Shaping a nanobody against a CdiI immunity protein

The target was a CdiI immunity protein domain-containing protein from Gammaproteobacteria, possibly a single domain of the full protein. Its binding site was mostly helical, with acidic, polar and hydrophobic side chains close together.

Target sequence: MKDFINIHDYIISSEIVGDWDGQEEEVTDRINSMIHQAYNMFPEDVSTESAEKLFDELWAAVAGQEFVIEAEYDELESWLDTFVRQKLDEIEYD

Starting nanobody, numbered sequentially along the chain: QVQLQESGGGTVQPGGSLKLSCSAAPEIAASAKQMGWFRQAPGQEREFVAGIYWREGYAYYADSVKGRFTISRDNAMNAVYLQMNSVKAEDTAVYYCAATTSSFILRSAEEYDYWGQGTQVTVSS

The nanobody's CDR2 loop lay against target residues including Ile7, His36 and Asn40, while CDR3 ran from Asp29 and Ser33 across to Tyr73 and Glu77. All structures and binding effects here came from prediction, and none was measured. Each mutant carried one binder substitution and was compared with the parent, meaning the best design so far.

The predicted effect of S103L on affinity was strongly beneficial. In CDR3, serine had touched the target's Gln37, and leucine reached Asn40 as well, probably covering that surface more fully. Elsewhere, binder Arg107 settled against Glu25, while Arg55 lost a salt bridge to Glu44 and Tyr58 left His8. This mutant became the parent.

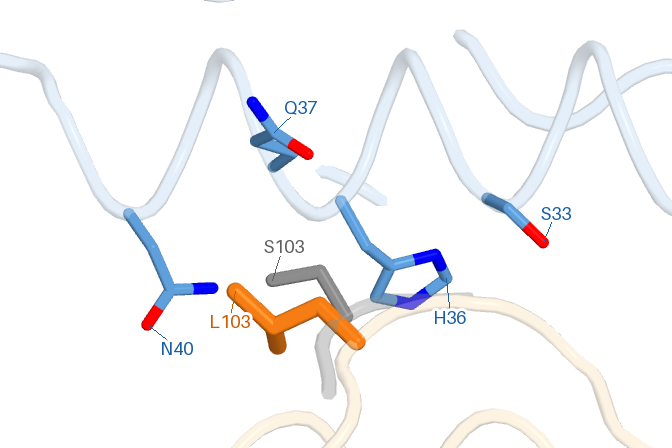
S103L beside Ser33, His36, Gln37 and Asn40, with the old side chain gray, the new one orange and target residues blue. In every panel, a dashed line is a polar contact in that particular model; the description keeps to bonds found in a majority of the models.

Introducing R55N gave tighter predicted binding. The CDR2 arginine had sat near the target's Lys2, another positive charge. Asparagine made no lasting contact, so the benefit likely came from removing repulsion. It was carried forward alongside Leu103.

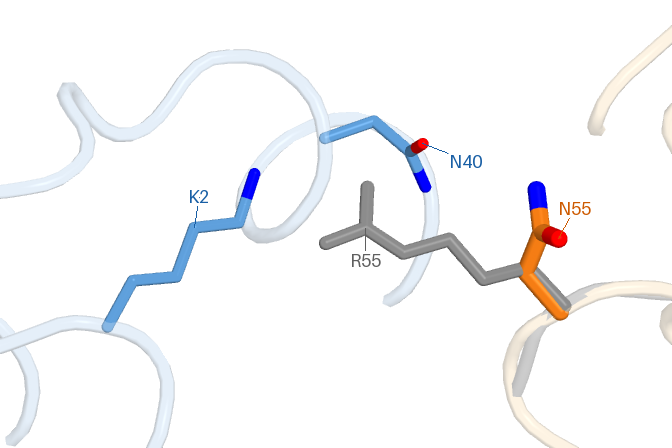
R55N with target Lys2 and Asn40.

With L103S in place, the binder was predicted to fall far behind the parent. Restoring serine kept the contact with target Gln37 but gave up Asn40, again suggesting that reach mattered. Binder Glu56 also lost its backbone hydrogen bond with His8, and Arg107 fitted less closely against Glu25. Leucine stayed.

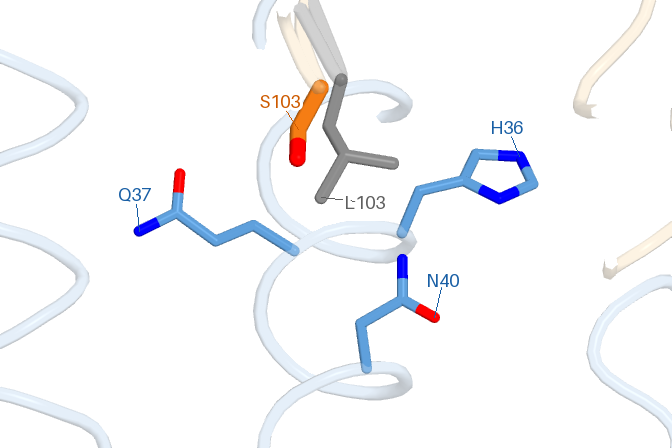
L103S with target His36, Gln37 and Asn40.

The E56S mutant was a much looser binder in the model. This CDR2 glutamate had lain against the target's Ile7, His36 and Tyr39, with a hydrogen bond to Asn40 and a backbone one to His8. Serine, apparently too short to span them, touched and hydrogen-bonded only to His36. New bonds from binder Tyr53 to Ser33 and Tyr58 to Asn32 did not compensate, and glutamate was kept.

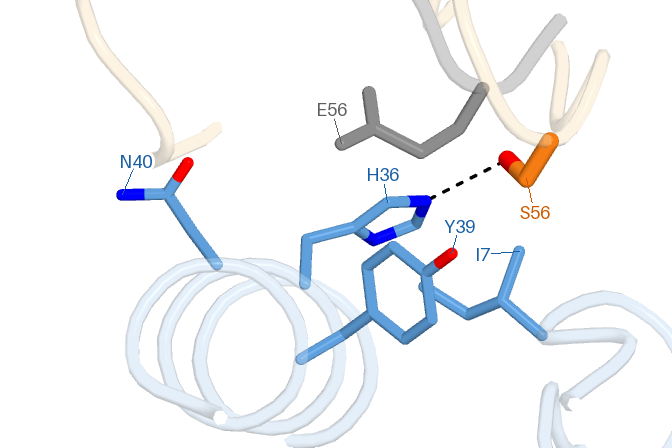
E56S with target Ile7, His36, Tyr39 and Asn40.

For G57K, the computed effect on affinity was severely detrimental. Glycine had only grazed the target's His8. Lysine formed a backbone hydrogen bond with it, but neighbouring Glu56 lost its own bond there and its contact with Ile7, while gaining a bond to His36. The loop may have needed glycine's backbone freedom, and the parent was retained.

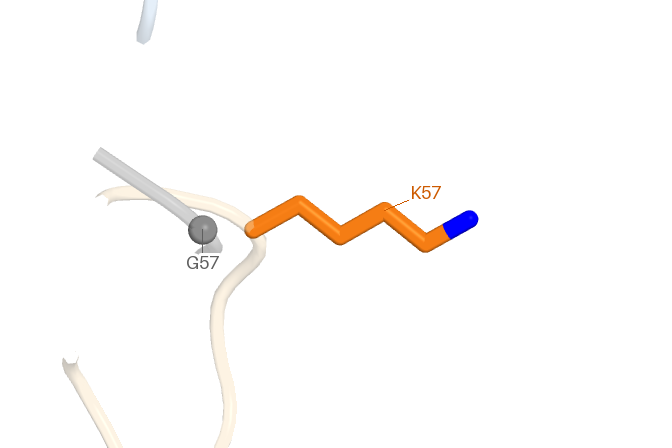
G57K, with no target residue near enough to be drawn.

When I105V was introduced, predicted binding weakened sharply. The CDR3 isoleucine had rested on target Asp29 and made a backbone hydrogen bond with Ser33. Valine is only one carbon smaller, yet the complex could no longer be modelled reliably. That left the cause unclear, and isoleucine remained.

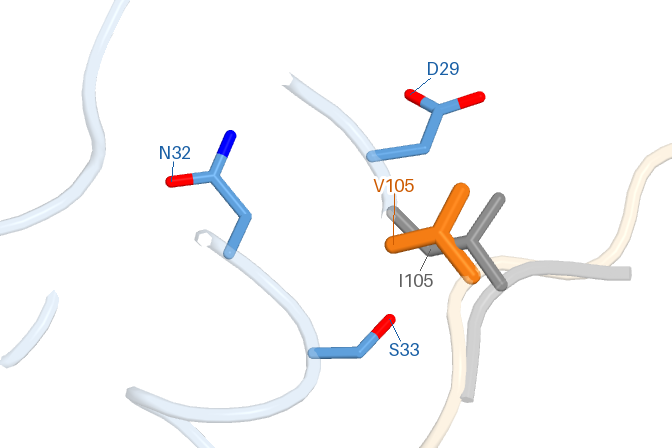
I105V with target Asp29, Asn32 and Ser33.

Carrying R107Y, the binder was expected to underperform the parent badly. The CDR3 arginine had formed salt bridges with the target's Glu25 and Asp29, which neutral tyrosine cannot do. No dependable binding arrangement emerged, so lost charge pairing was a plausible but unconfirmed explanation. Arginine stayed.

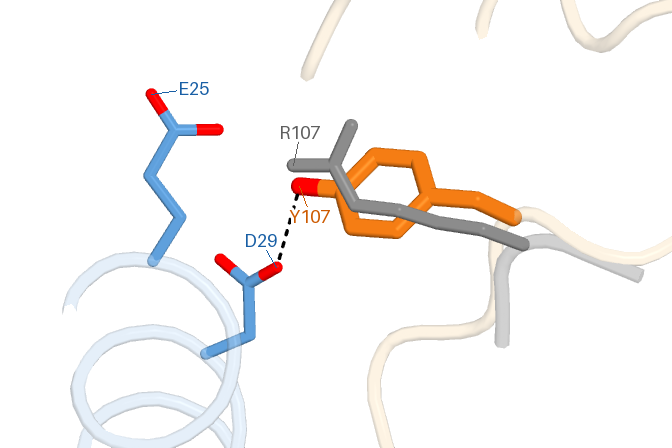
R107Y with target Glu25 and Asp29.

E56G produced a far weaker predicted binder and was discarded. Glycine merely brushed the target's Ile7, His36 and Tyr39, and the hydrogen bonds to His8 and Asn40 disappeared. Binder Asn55 gained a backbone bond with His36, but Tyr58 slipped off that residue and Leu103 traded Asn40 for Glu77. Glutamate seemed to help position the surrounding interface.

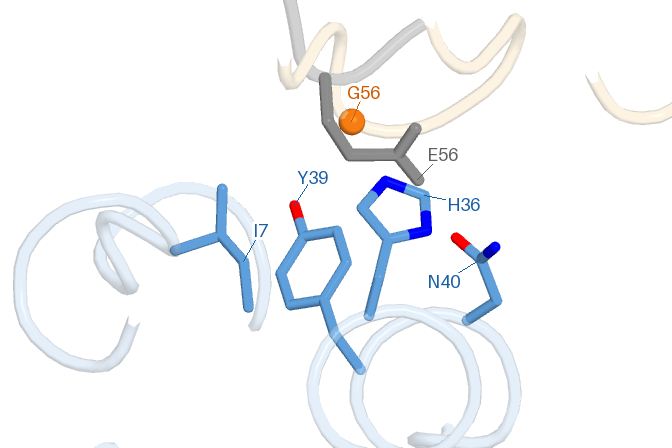
E56G with target Ile7, His36, Tyr39 and Asn40.

The modelled effect of Y58K was a large loss of affinity. The CDR2 tyrosine had covered the target's Ile11 and His36, surfaces that suit a flat aromatic ring. With flexible, charged lysine there, the model could not place the binder with confidence. The substitution was dropped.

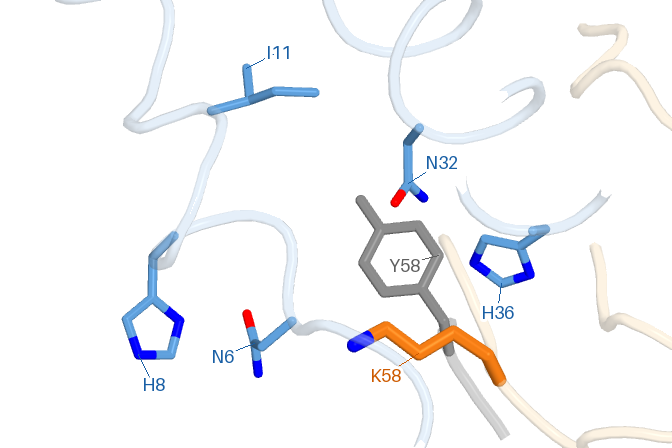
Y58K with target Asn6, His8, Ile11, Asn32 and His36.

Introducing E56D loosened predicted binding greatly. Aspartate kept the negative charge, touched target Ile7 and hydrogen-bonded to His36, but it lost His8, Tyr39 and Asn40. In CDR3, Leu103 also left Asn40 and Phe104 left Met34. Charge apparently was not enough without glutamate's extra carbon, and the parent stood.

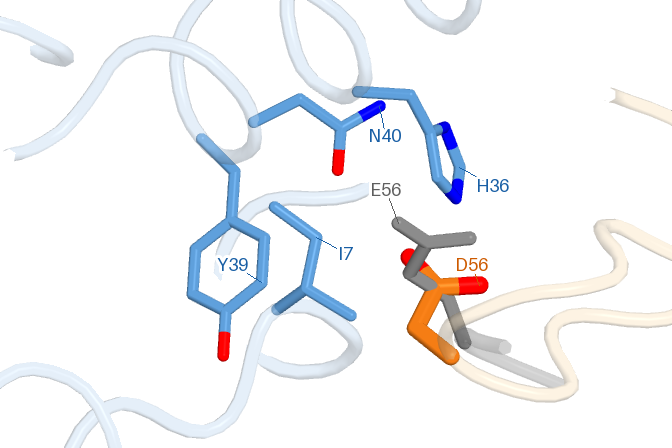
E56D with target Ile7, His36, Tyr39 and Asn40.

With Y58R, the binder trailed the parent by a wide margin in the prediction. As with lysine, no trustworthy complex was found. Both results suggested that the target's Ile11 and His36 preferred a ring to a long cationic chain, though there were no new contacts to check. Tyrosine was kept.

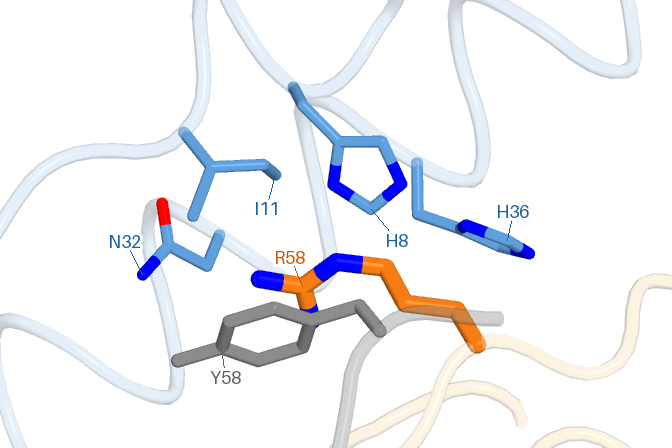
Y58R with target His8, Ile11, Asn32 and His36.

The Y53N mutant was computed to bind much more loosely. This CDR2 tyrosine had leaned on the target's His36, which the smaller asparagine hardly reached. Binder Leu103 shifted from Asn40 to Glu77 and Phe104 lost Met34, so the ring may also have helped seat CDR3. It stayed in the parent.

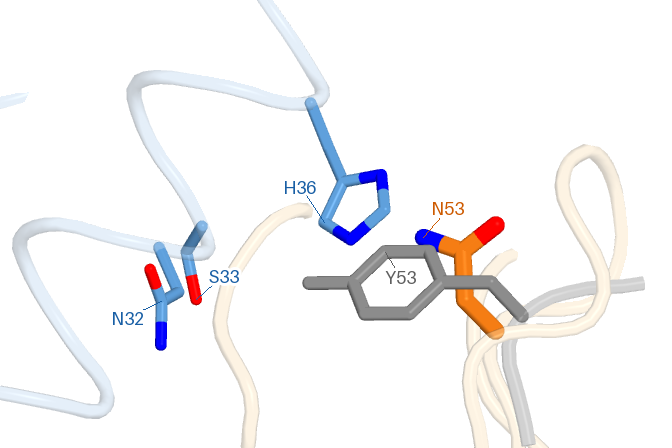
Y53N with target Asn32, Ser33 and His36.

The expected effect of F104W on affinity was beneficial. In CDR3, phenylalanine had nestled among the target's Ser33, Met34, Tyr73, Leu76 and Glu77. Tryptophan kept them all, extended to Arg30 and Gln37, and hydrogen-bonded to Glu77. Its larger ring and NH donor appeared to suit this partly greasy, partly polar pocket. Binder Tyr53 also gained a hydrogen bond to Ser33, and this mutant became the parent.

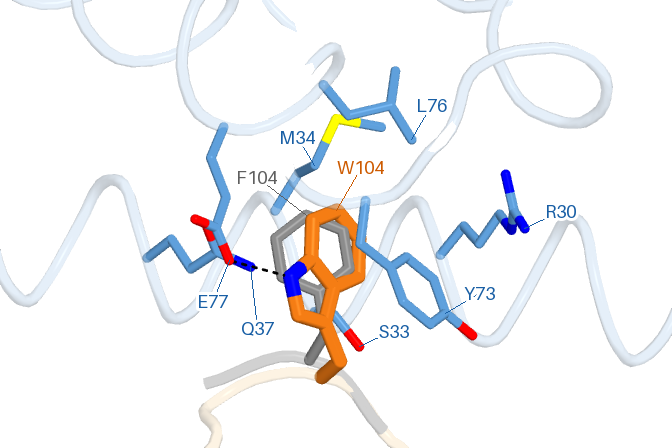
F104W with target Arg30, Ser33, Met34, Gln37, Tyr73, Leu76 and Glu77.

Introducing L103I led to weaker predicted binding. Isoleucine kept target Gln37 but touched Glu77 in place of Asn40, and the binder's Trp104 lost Gln37. Leucine and isoleucine are the same size, so branching nearer the backbone probably spoiled the fit. Leucine was retained.

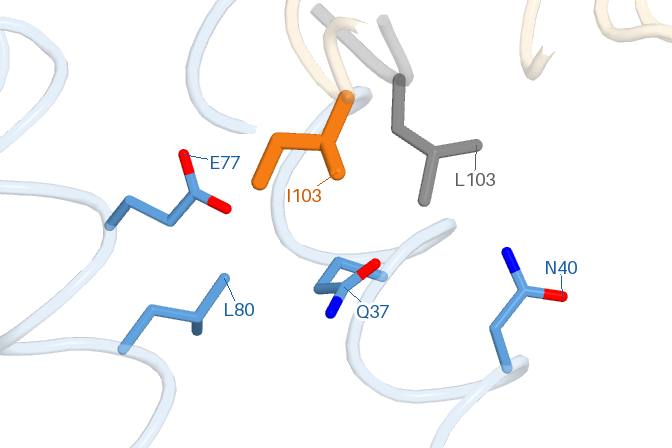
L103I with target Gln37, Asn40, Glu77 and Leu80.

With I105R in place, the modelled binder fared far worse than the parent. Arginine might seem a natural partner for the target's Asp29, but it formed no stable contact, and the backbone bond with Ser33 was gone. Together with the valine result, this hinted at a need for isoleucine's particular size and shape. The parent was unchanged.

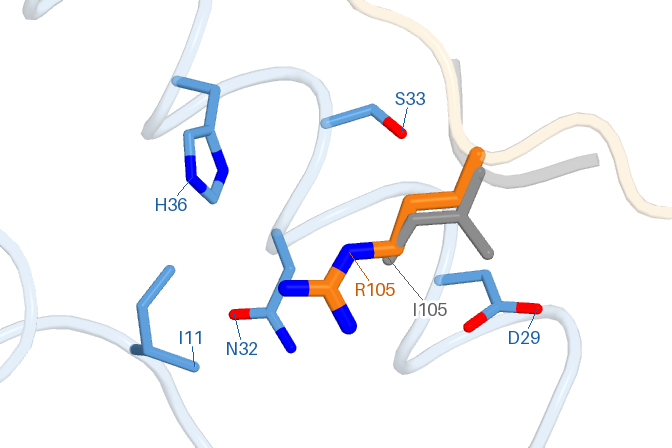
I105R with target Ile11, Asp29, Asn32, Ser33 and His36.

E56Y yielded a much looser predicted binder and was set aside. Tyrosine preserved the hydrogen bonds to target His8 and Asn40 and the contacts with His36 and Tyr39, losing only Ile7. The contacts alone did not explain so large a drop, though the missing charge or added bulk may have contributed.

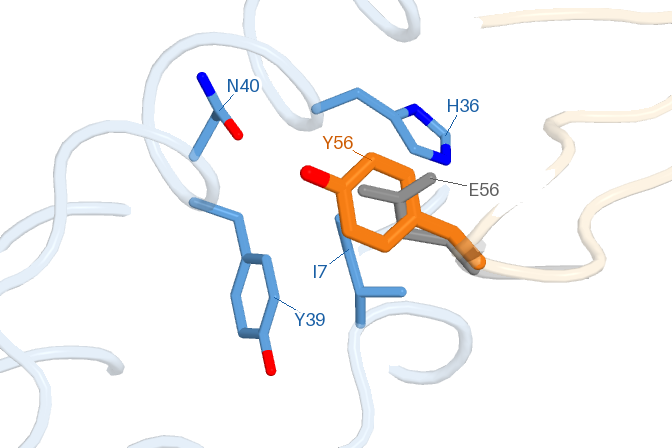
E56Y with target Ile7, His36, Tyr39 and Asn40.

The predicted effect of W104S was strongly detrimental. Of all the target residues around tryptophan, serine touched only Tyr73, and the hydrogen bond to Glu77 vanished. Binder Tyr53 lost its bond to Ser33 too. The pocket was presumably left mostly empty, and tryptophan stayed.

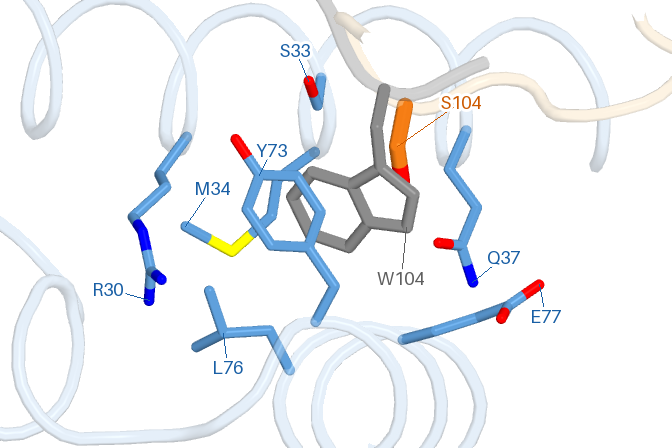
W104S with target Arg30, Ser33, Met34, Gln37, Tyr73, Leu76 and Glu77.

Introducing L106F left predicted binding about the same. Both side chains at this CDR3 position rested against the target's Tyr73, and the ring found no additional partner. Either hydrophobic residue seemed adequate, so the parent kept leucine.

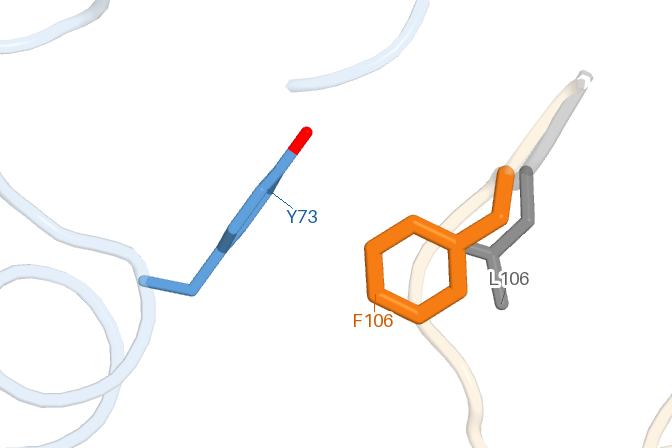
L106F with target Tyr73.

The best design overall combined S103L, R55N and F104W. It was predicted to bind far better than the starting nanobody, with a confidently modelled interface.

Final sequence: QVQLQESGGGTVQPGGSLKLSCSAAPEIAASAKQMGWFRQAPGQEREFVAGIYWNEGYAYYADSVKGRFTISRDNAMNAVYLQMNSVKAEDTAVYYCAATTSLWILRSAEEYDYWGQGTQVTVSS

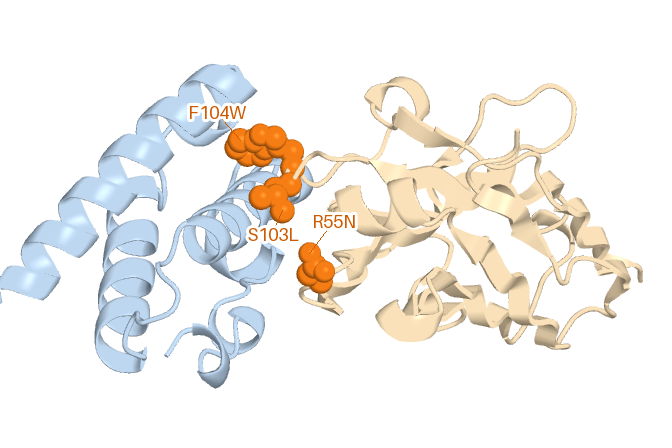
The final complex, with the target pale blue, the binder pale orange and side chains that differ from the start shown as orange spheres.

In CDR3, the predictions favored a large aromatic at binder position 104, ideally tryptophan, to fill the pocket by the target's Met34, Tyr73 and Leu76 and bond to Glu77. They also favored leucine at 103 across Gln37 and Asn40, isoleucine at 105 against Asp29, and arginine at 107 paired with Glu25 and Asp29. Position 106 accepted leucine or phenylalanine.

In CDR2, they favored tyrosines at 53 and 58 against the target's His36, glutamate at 56 reaching from Ile7 to Asn40, glycine at 57, and a neutral residue at 55 near Lys2. The changes to avoid were positive charges at 55, 57, 58 or 105, loss of the charge at 107, and smaller side chains at the main contact positions. Even close chemical relatives at 56, 103 and 105 lowered predicted affinity, so this target appeared to ask for precise shape as well as suitable chemistry.